# Mutating a minibinder against a Mucilaginibacter lipocalin-like protein

The target is a lipocalin-like domain-containing protein from Mucilaginibacter.

Target sequence: MLTLRKFAFLICPLGLLGASAVNSLEGTYEYAGGIYNNKAEAASKEYKLQRRYNDAEYEATFIEPGQDTIVYEQGKYALPNDSTCLEIQTYSREPSKTLNKTMFYKYRISHDTLTFRGTLPNGTTVQEYWKKVSR

Starting binder sequence: SYDNLLDIVKLIDFDSMNAEDLKFQIYVMNKIMADVMAEEESEEVKKKYEDIIEGNPDISRDELKELAEEVQDILIEGIKKAKAAAQ

Predicted starting complex, target first:
Amino acid sequence: MLTLRKFAFLICPLGLLGASAVNSLEGTYEYAGGIYNNKAEAASKEYKLQRRYNDAEYEATFIEPGQDTIVYEQGKYALPNDSTCLEIQTYSREPSKTLNKTMFYKYRISHDTLTFRGTLPNGTTVQEYWKKVSR
Amino acid sequence: SYDNLLDIVKLIDFDSMNAEDLKFQIYVMNKIMADVMAEEESEEVKKKYEDIIEGNPDISRDELKELAEEVQDILIEGIKKAKAAAQ
Repeated sequence: MLTLRKFAFLICPLGLLGASAVNSLEGTYEYAGGIYNNKAEAASKEYKLQRRYNDAEYEATFIEPGQDTIVYEQGKYALPNDSTCLEIQTYSREPSKTLNKTMFYKYRISHDTLTFRGTLPNGTTVQEYWKKVSR
Repeated sequence: SYDNLLDIVKLIDFDSMNAEDLKFQIYVMNKIMADVMAEEESEEVKKKYEDIIEGNPDISRDELKELAEEVQDILIEGIKKAKAAAQ
């Protein structure tokens, strides 16, 4: 015999809490530097790296003045909560150690800056800053 | 969305991975489980597979691939359950 508590538990808490919005990263972002194994690296002054996100996919581009833009990476992403970004790289122009692997990143958006934090397959810790440059 | 999450987990290509990469993917899939499954369920899976790997330091690449496929199946079912509960 099903009890009233069982139905109330299934209906009330999960359904209401499950209405919380999961944001998307939609927009174009430009690499603004990072921290790799606790060592800070500045963004290049000679070229730009950009990432464009739609509702399910991302595309990474290399931009050098006077040259054609190069797509160097593509993949899919998902935000299972408001601080976790999962990515799978499905295309790489160069050989890649992350191709067809799921990557687990923590993310935060503060003002115009998207910050990613994670660990690469080789154990390198990563914290990257990506500034939003268009919607 | 749960559909994007399913796509990501299903696209993982274990055939191309060495043993180190397979261990990393098991680690990542366990972290995803913590986000989509009940804490007790995800911790049980994590402990089971960590214990198998730790208890077999000579584990082969093929054995690790089998473990990764088992973890992937559990995760896919967990995501499908979470999707159904949200509808």

All structures and binding effects here are computed rather than measured, and they may be mistaken.

## p.Asn4Asp

With p.Asn4Asp, in the binder's first helix, predicted affinity decreases. Asn4 hydrogen-bonds to the backbone of target Asp55 and rests against Ala56 and Ala78, whereas aspartate only grazes this patch. The backbone hydrogen bond from binder Ile8 to target Thr102 also disappears.

Aspartate has nearly the shape of asparagine but lacks its hydrogen-bond donor, and its negative charge is probably unwelcome beside target Asp55. The starting design remains the parent.

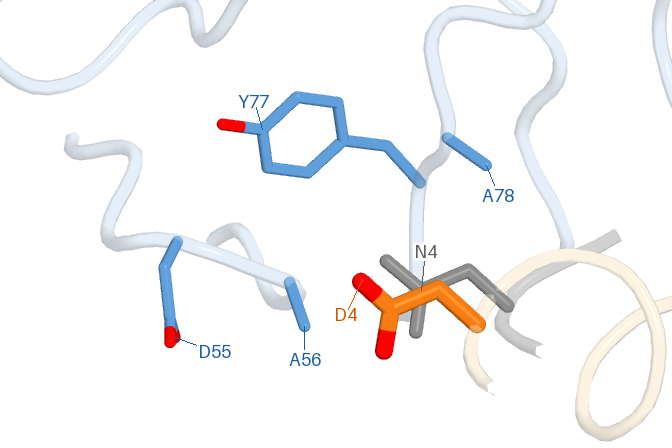
The p.Asn4Asp site, with the old side chain in gray, the new one in orange, and target Asp55, Ala56, Tyr77 and Ala78 in blue. Throughout, dashed lines are the polar contacts of just the one model drawn; the description keeps to bonds found in a majority of the models.

## p.Leu11Tyr

Farther along the first helix, p.Leu11Tyr gives a poorer predicted binder. Leucine lies against target Lys76 and Ile88. Tyrosine keeps both and reaches Thr90 as well, but binder Ile8 again loses its backbone hydrogen bond to target Thr102. The larger ring may shift how the helix sits, costing more than the added contact returns. Leu11 stays.

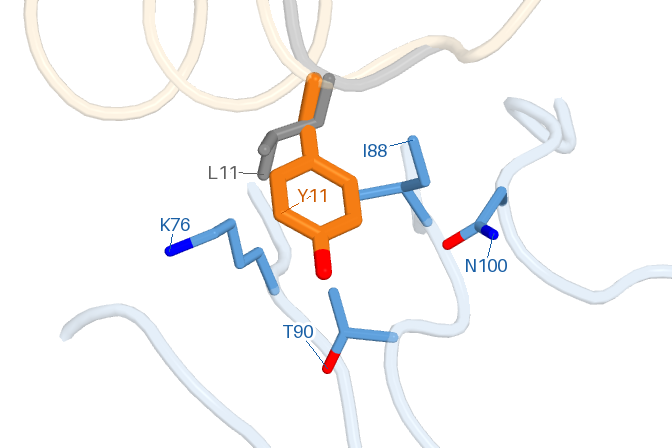
The p.Leu11Tyr site with target Lys76, Ile88, Thr90 and Asn100.

## p.Lys31Val

In the second helix, p.Lys31Val leaves predicted binding about the same. Either side chain touches target Phe104. Nearby, binder Tyr27 gains contact with that ring and binder Gln25 gains a hydrogen bond to target Thr102, while binder Ile8 and Phe24 lose their hold on target Thr102 and Leu120, respectively. These shifts appear to cancel, and the parent is unchanged.

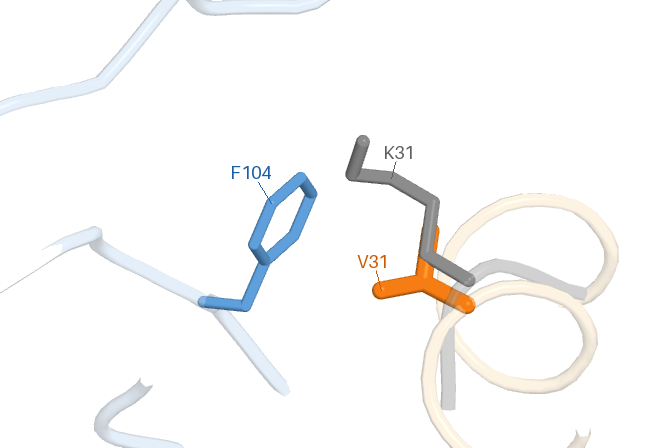
The p.Lys31Val mutation beside target Phe104.

## p.Gln25Val

The p.Gln25Val mutant is predicted to bind far worse. In the parent, Gln25 reaches from the second helix to touch target Lys101 and hydrogen-bond to the backbone of Thr102. The mutant cannot be placed reliably on the target, so its contacts are unknown. Valine is short, nonpolar and less suited to a helix, any of which could contribute. Gln25 is kept.

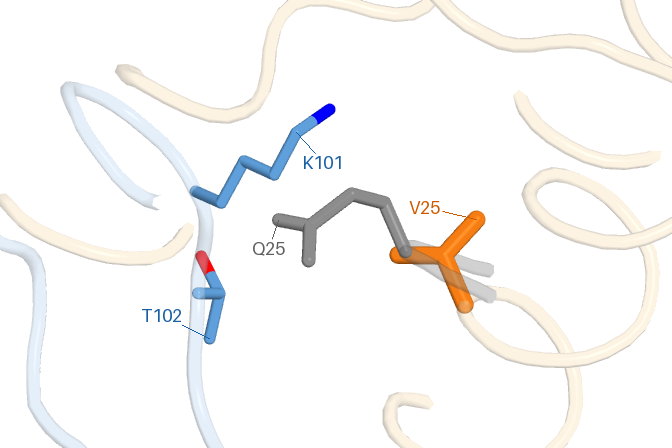
The p.Gln25Val site with target Lys101 and Thr102.

## p.Phe24Tyr

Predicted affinity increases with p.Phe24Tyr, in the second helix. Phenylalanine sits against target Met103, Leu120 and Pro121. Tyrosine retains Met103 and Pro121 and adds a hydrogen bond to the backbone of target Phe104. Binder Glu20 also engages target Pro121 and the backbone of Asn122, although the first helix gives up its Asn4 contact with target Ala78 and its Ile8 hydrogen bond to target Thr102.

The site seems to suit an aromatic ring with a polar tip that can reach the target's backbone. This mutant becomes the parent.

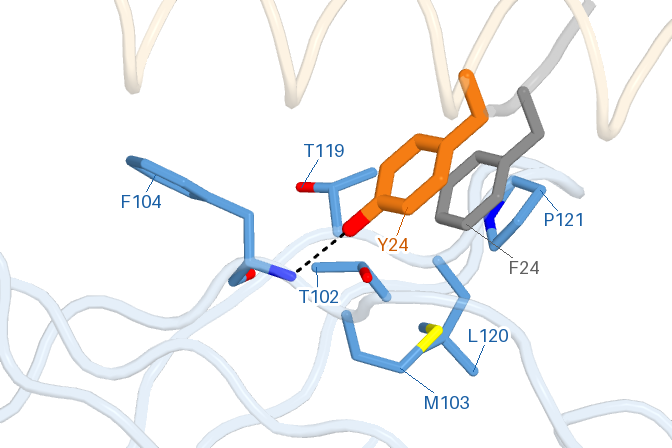
The p.Phe24Tyr mutation among target Thr102, Met103, Phe104, Thr119, Leu120 and Pro121.

## p.Gln25Arg

On the new parent, p.Gln25Arg is expected to hurt. Glutamine touches target Thr102 and hydrogen-bonds to its backbone. Arginine instead lies against target Phe104, and the binder docks differently. The longer, positively charged side chain probably cannot reproduce glutamine's fit along this strand, though the altered docking makes a local explanation uncertain. The mutation is dropped.

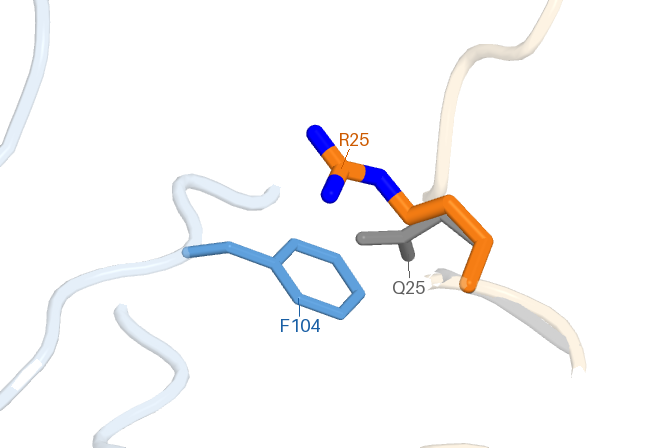
The p.Gln25Arg site with target Phe104, showing the parent superimposed on the mutant's pose.

## p.Ile8Met

Predicted binding is much weaker with p.Ile8Met, in the first helix. Ile8 nestles among target Lys76, Tyr77, Ala78, Leu86, Ile88 and Thr102, all on strands. Methionine keeps most of these neighbors, adding Glu87 and losing Thr102.

That modest exchange does not by itself explain so large an effect. A long, flexible side chain may fit this surface less snugly than a compact, branched one. The parent keeps Ile8.

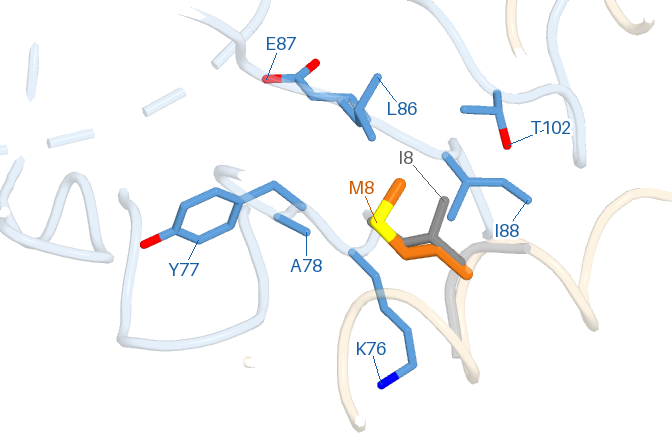
The p.Ile8Met mutation among target Lys76, Tyr77, Ala78, Leu86, Glu87, Ile88 and Thr102.

## p.Asp35Glu

The p.Asp35Glu mutant is a better predicted binder. Asp35, in the second helix, touches target Pro80 and hydrogen-bonds to Asn81. Glutamate preserves that bond, adds one to target Thr84, touches Phe104 and forms a salt bridge with Lys106. Its extra methylene plausibly brings the negative charge within reach of the lysine.

Elsewhere, binder Asn4 and Leu5 gain contact with target Ala78 and Leu86, respectively, and binder Glu20 disengages. Binder Tyr24 moves its hydrogen bond to the backbone of target Thr119. Glu35 joins Tyr24 in the parent.

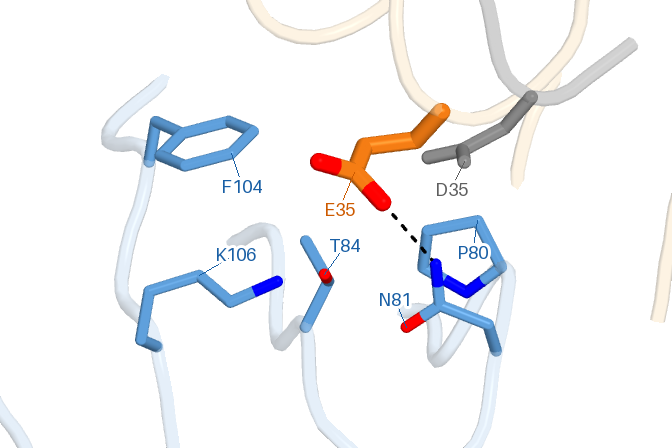
The p.Asp35Glu site with target Pro80, Asn81, Thr84, Phe104 and Lys106.

## p.Val28Leu

With p.Val28Leu, in the second helix, the design is predicted to bind worse. Both residues touch target Thr102, so the differences lie around them. Binder Ile8 loses target Thr102 and binder Tyr24 loses target Met103 and Leu120, despite gains for binder Leu5, Gln25 and Ile32. The bulkier leucine may wedge well-placed neighbors away from the surface. Val28 stays.

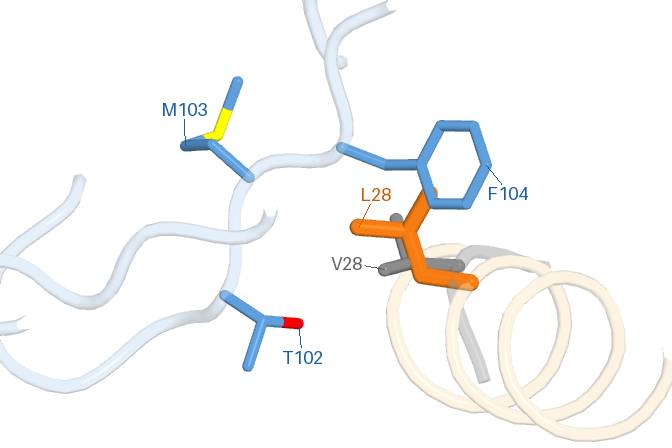
The p.Val28Leu mutation facing target Thr102, Met103 and Phe104.

## p.Glu35Lys

Predicted affinity decreases sharply with p.Glu35Lys. Glutamate's hydrogen bonds to target Asn81 and Thr84 vanish, along with its salt bridge to Lys106, and a positive charge now sits near that target lysine. Lost attraction and new repulsion are the likely causes. Together with the aspartate comparison, this suggests that position 35 needs both negative charge and reach. Glu35 is retained.

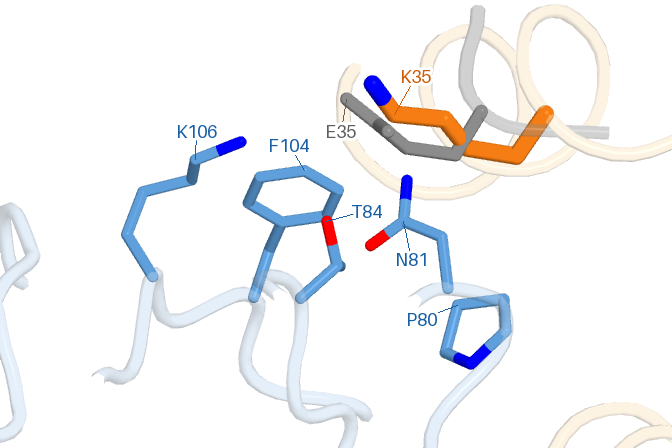
The p.Glu35Lys site with target Pro80, Asn81, Thr84, Phe104 and Lys106.

## p.Ile8Val

Predicted binding is stronger with p.Ile8Val. Valine gives up isoleucine's contacts with target Lys76 and Ala78 but keeps Tyr77, Leu86, Ile88 and Thr102, and its backbone hydrogen-bonds to Thr102. Binder Asp7 now reaches target Lys76, while binder Leu5 trades target Leu86 for Ala78 and Pro80.

Valine keeps isoleucine's branching with one carbon fewer, which may let the helix settle more comfortably. That reading also fits the poor prediction for the longer methionine. The parent now carries Val8, Tyr24 and Glu35.

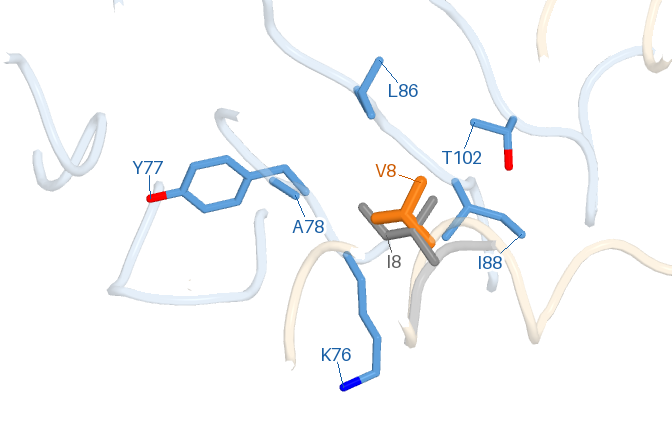
The p.Ile8Val mutation among target Lys76, Tyr77, Ala78, Leu86, Ile88 and Thr102.

## p.Ser1Asp

At the binder's N-terminus, p.Ser1Asp is expected to make little difference. Serine has no consistent partner on the target, and aspartate only brushes target Leu79. Binder Glu35 loses contact with target Pro80 at no evident cost. Position 1 is probably too peripheral for this change to matter, and the parent keeps serine.

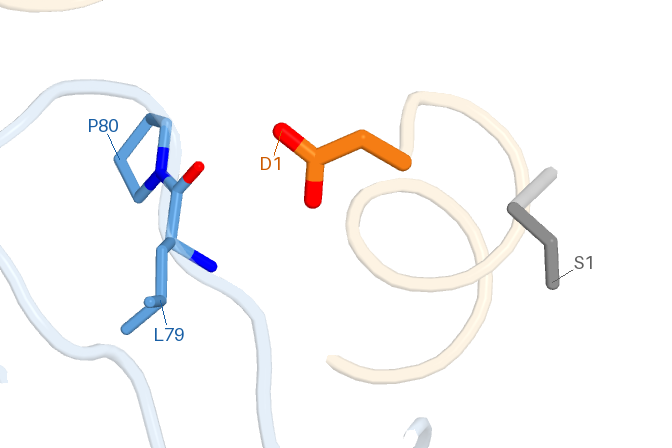
The p.Ser1Asp site with target Leu79 and Pro80.

## p.Asp21Ile

The p.Asp21Ile mutant is a far poorer predicted binder. Asp21, early in the second helix, lies against target Lys101 and forms a salt bridge with it. Isoleucine still touches Lys101 and also meets target Pro121, but it cannot pair with the charge. This mutant alone cannot separate the cost of losing the bridge from that of adding a branched, hydrophobic group. It is not carried forward.

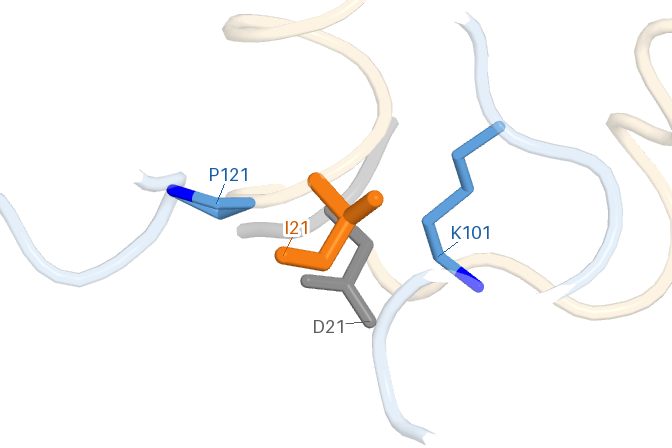
The p.Asp21Ile mutation near target Lys101 and Pro121.

## p.Val36Met

Predicted affinity holds roughly steady with p.Val36Met, in the second helix. Valine just skims target Pro80, and methionine makes fuller contact. Binder Glu35 loses that proline while gaining a hydrogen bond to target Thr84, and binder Val28 picks up target Phe104. This looks like an even trade at the edge of the interface, so Val36 stays.

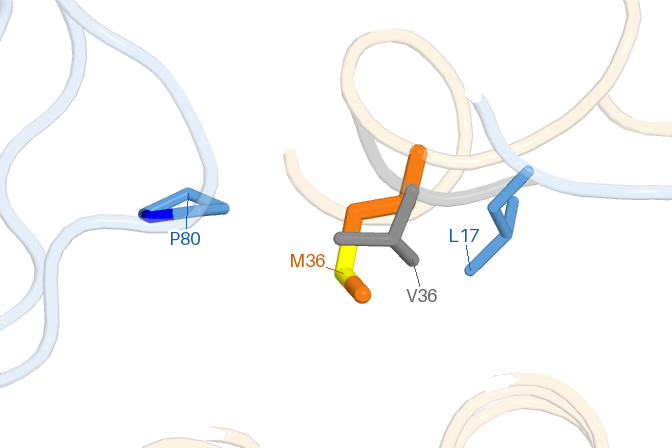
The p.Val36Met site with target Leu17 and Pro80, showing the parent superimposed on the mutant's pose.

## p.Asp21Gly

The p.Asp21Gly mutant is predicted to bind about as well as the parent. Glycine forms no salt bridge and scarcely reaches target Lys101, and binder Glu35 loses contact with target Pro80.

The bridge therefore seems dispensable, and isoleucine's penalty more likely comes from its bulk or hydrophobic character. Removing a side chain is a useful way to tell what a mutation takes away from what it introduces. The parent keeps Asp21.

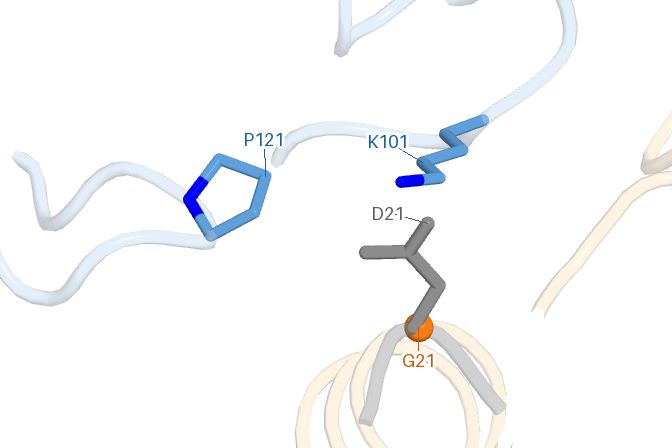
The p.Asp21Gly site with target Lys101 and Pro121.

## p.Lys31Arg

With p.Lys31Arg, predicted binding is essentially unchanged. Arginine leans on target Phe104 just as lysine does, and no other contacts shift. Since valine is also tolerated in the starting design, this position appears to need neither a particular length nor a positive charge. Lys31 remains.

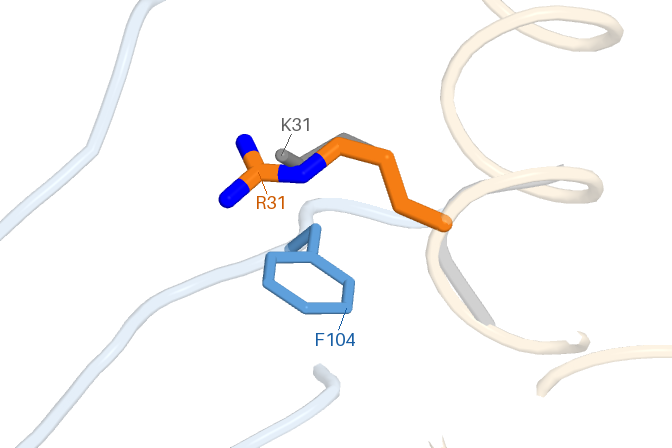
The p.Lys31Arg mutation beside target Phe104.

## p.Gln25His

The p.Gln25His mutation is expected to hurt. Histidine reproduces glutamine's contact with target Lys101 and its hydrogen bond to the Thr102 backbone, and binder Tyr24 and Glu35 even gain hydrogen bonds. In the first helix, however, Asp7 loses its salt bridge to target Lys76, and Val8 loses its contact with target Leu86 and its backbone bond to target Thr102.

The rigid ring may preserve the local hydrogen bond only by unsettling the other helix. The parent keeps Gln25.

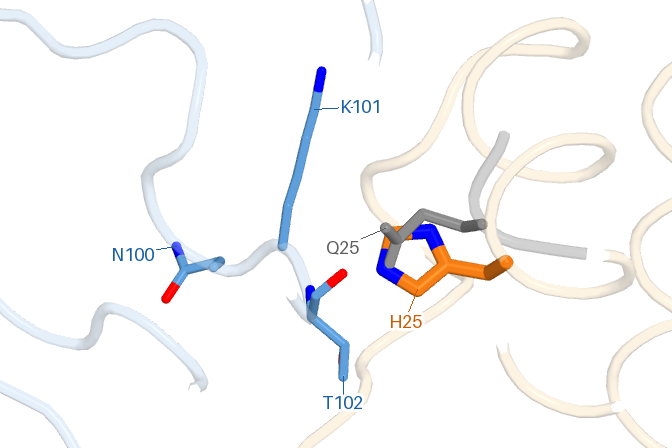
The p.Gln25His site with target Asn100, Lys101 and Thr102.

## p.Ile8Val + p.Phe24Tyr + p.Asp35Glu

The best design overall carries p.Ile8Val + p.Phe24Tyr + p.Asp35Glu. It is predicted to bind far better than the starting design, and its interface is modelled with confidence.

Final binder sequence: SYDNLLDVVKLIDFDSMNAEDLKYQIYVMNKIMAEVMAEEESEEVKKKYEDIIEGNPDISRDELKELAEEVQDILIEGIKKAKAAAQ

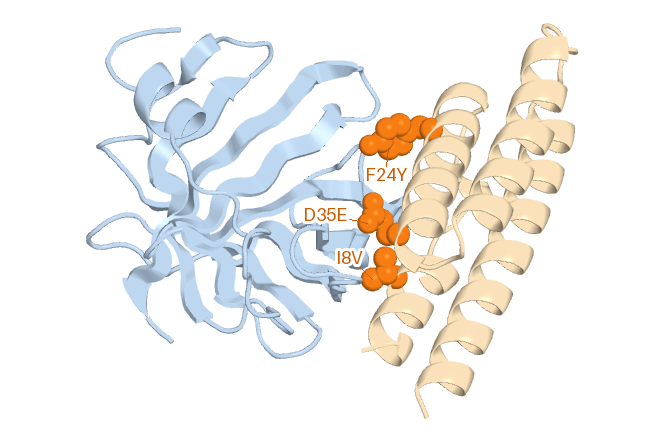
The final complex, with the target in pale blue, the binder in pale orange, and the side chains changed by p.Ile8Val + p.Phe24Tyr + p.Asp35Glu as orange spheres.

## What this target wants from a binder

The predictions favor two helices that lay modestly sized hydrophobic side chains across the target's strands, around Leu86, Ile88 and Thr102. On the binder, that means valine at positions 8 and 28 and leucine at 11. Binder Leu5, Ile12, Met17 and Ile32 add further contact, and binder Asp13 pairs its backbone with that of target Asn100, but these positions are untested, as is Asp7 with its salt bridge to target Lys76.

Around this core, the predictions favor side chains that hydrogen-bond to the target's backbone: binder Asn4 to target Asp55, binder Gln25 to target Thr102, and binder Tyr24 to target Thr119, with its ring against Met103, Leu120 and Pro121. Position 35 does best with glutamate, long enough to reach target Lys106 while still bonding to Asn81.

The models argue against longer or bulkier side chains at binder positions 8, 11 and 28, aspartate at 4, isoleucine at 21 and a positive charge at 35. They also disfavor every replacement tried for Gln25, even one that keeps its hydrogen bond. Positions 1, 31 and 36 tolerate the mutations tried, as position 21 tolerates glycine, with no predicted gain.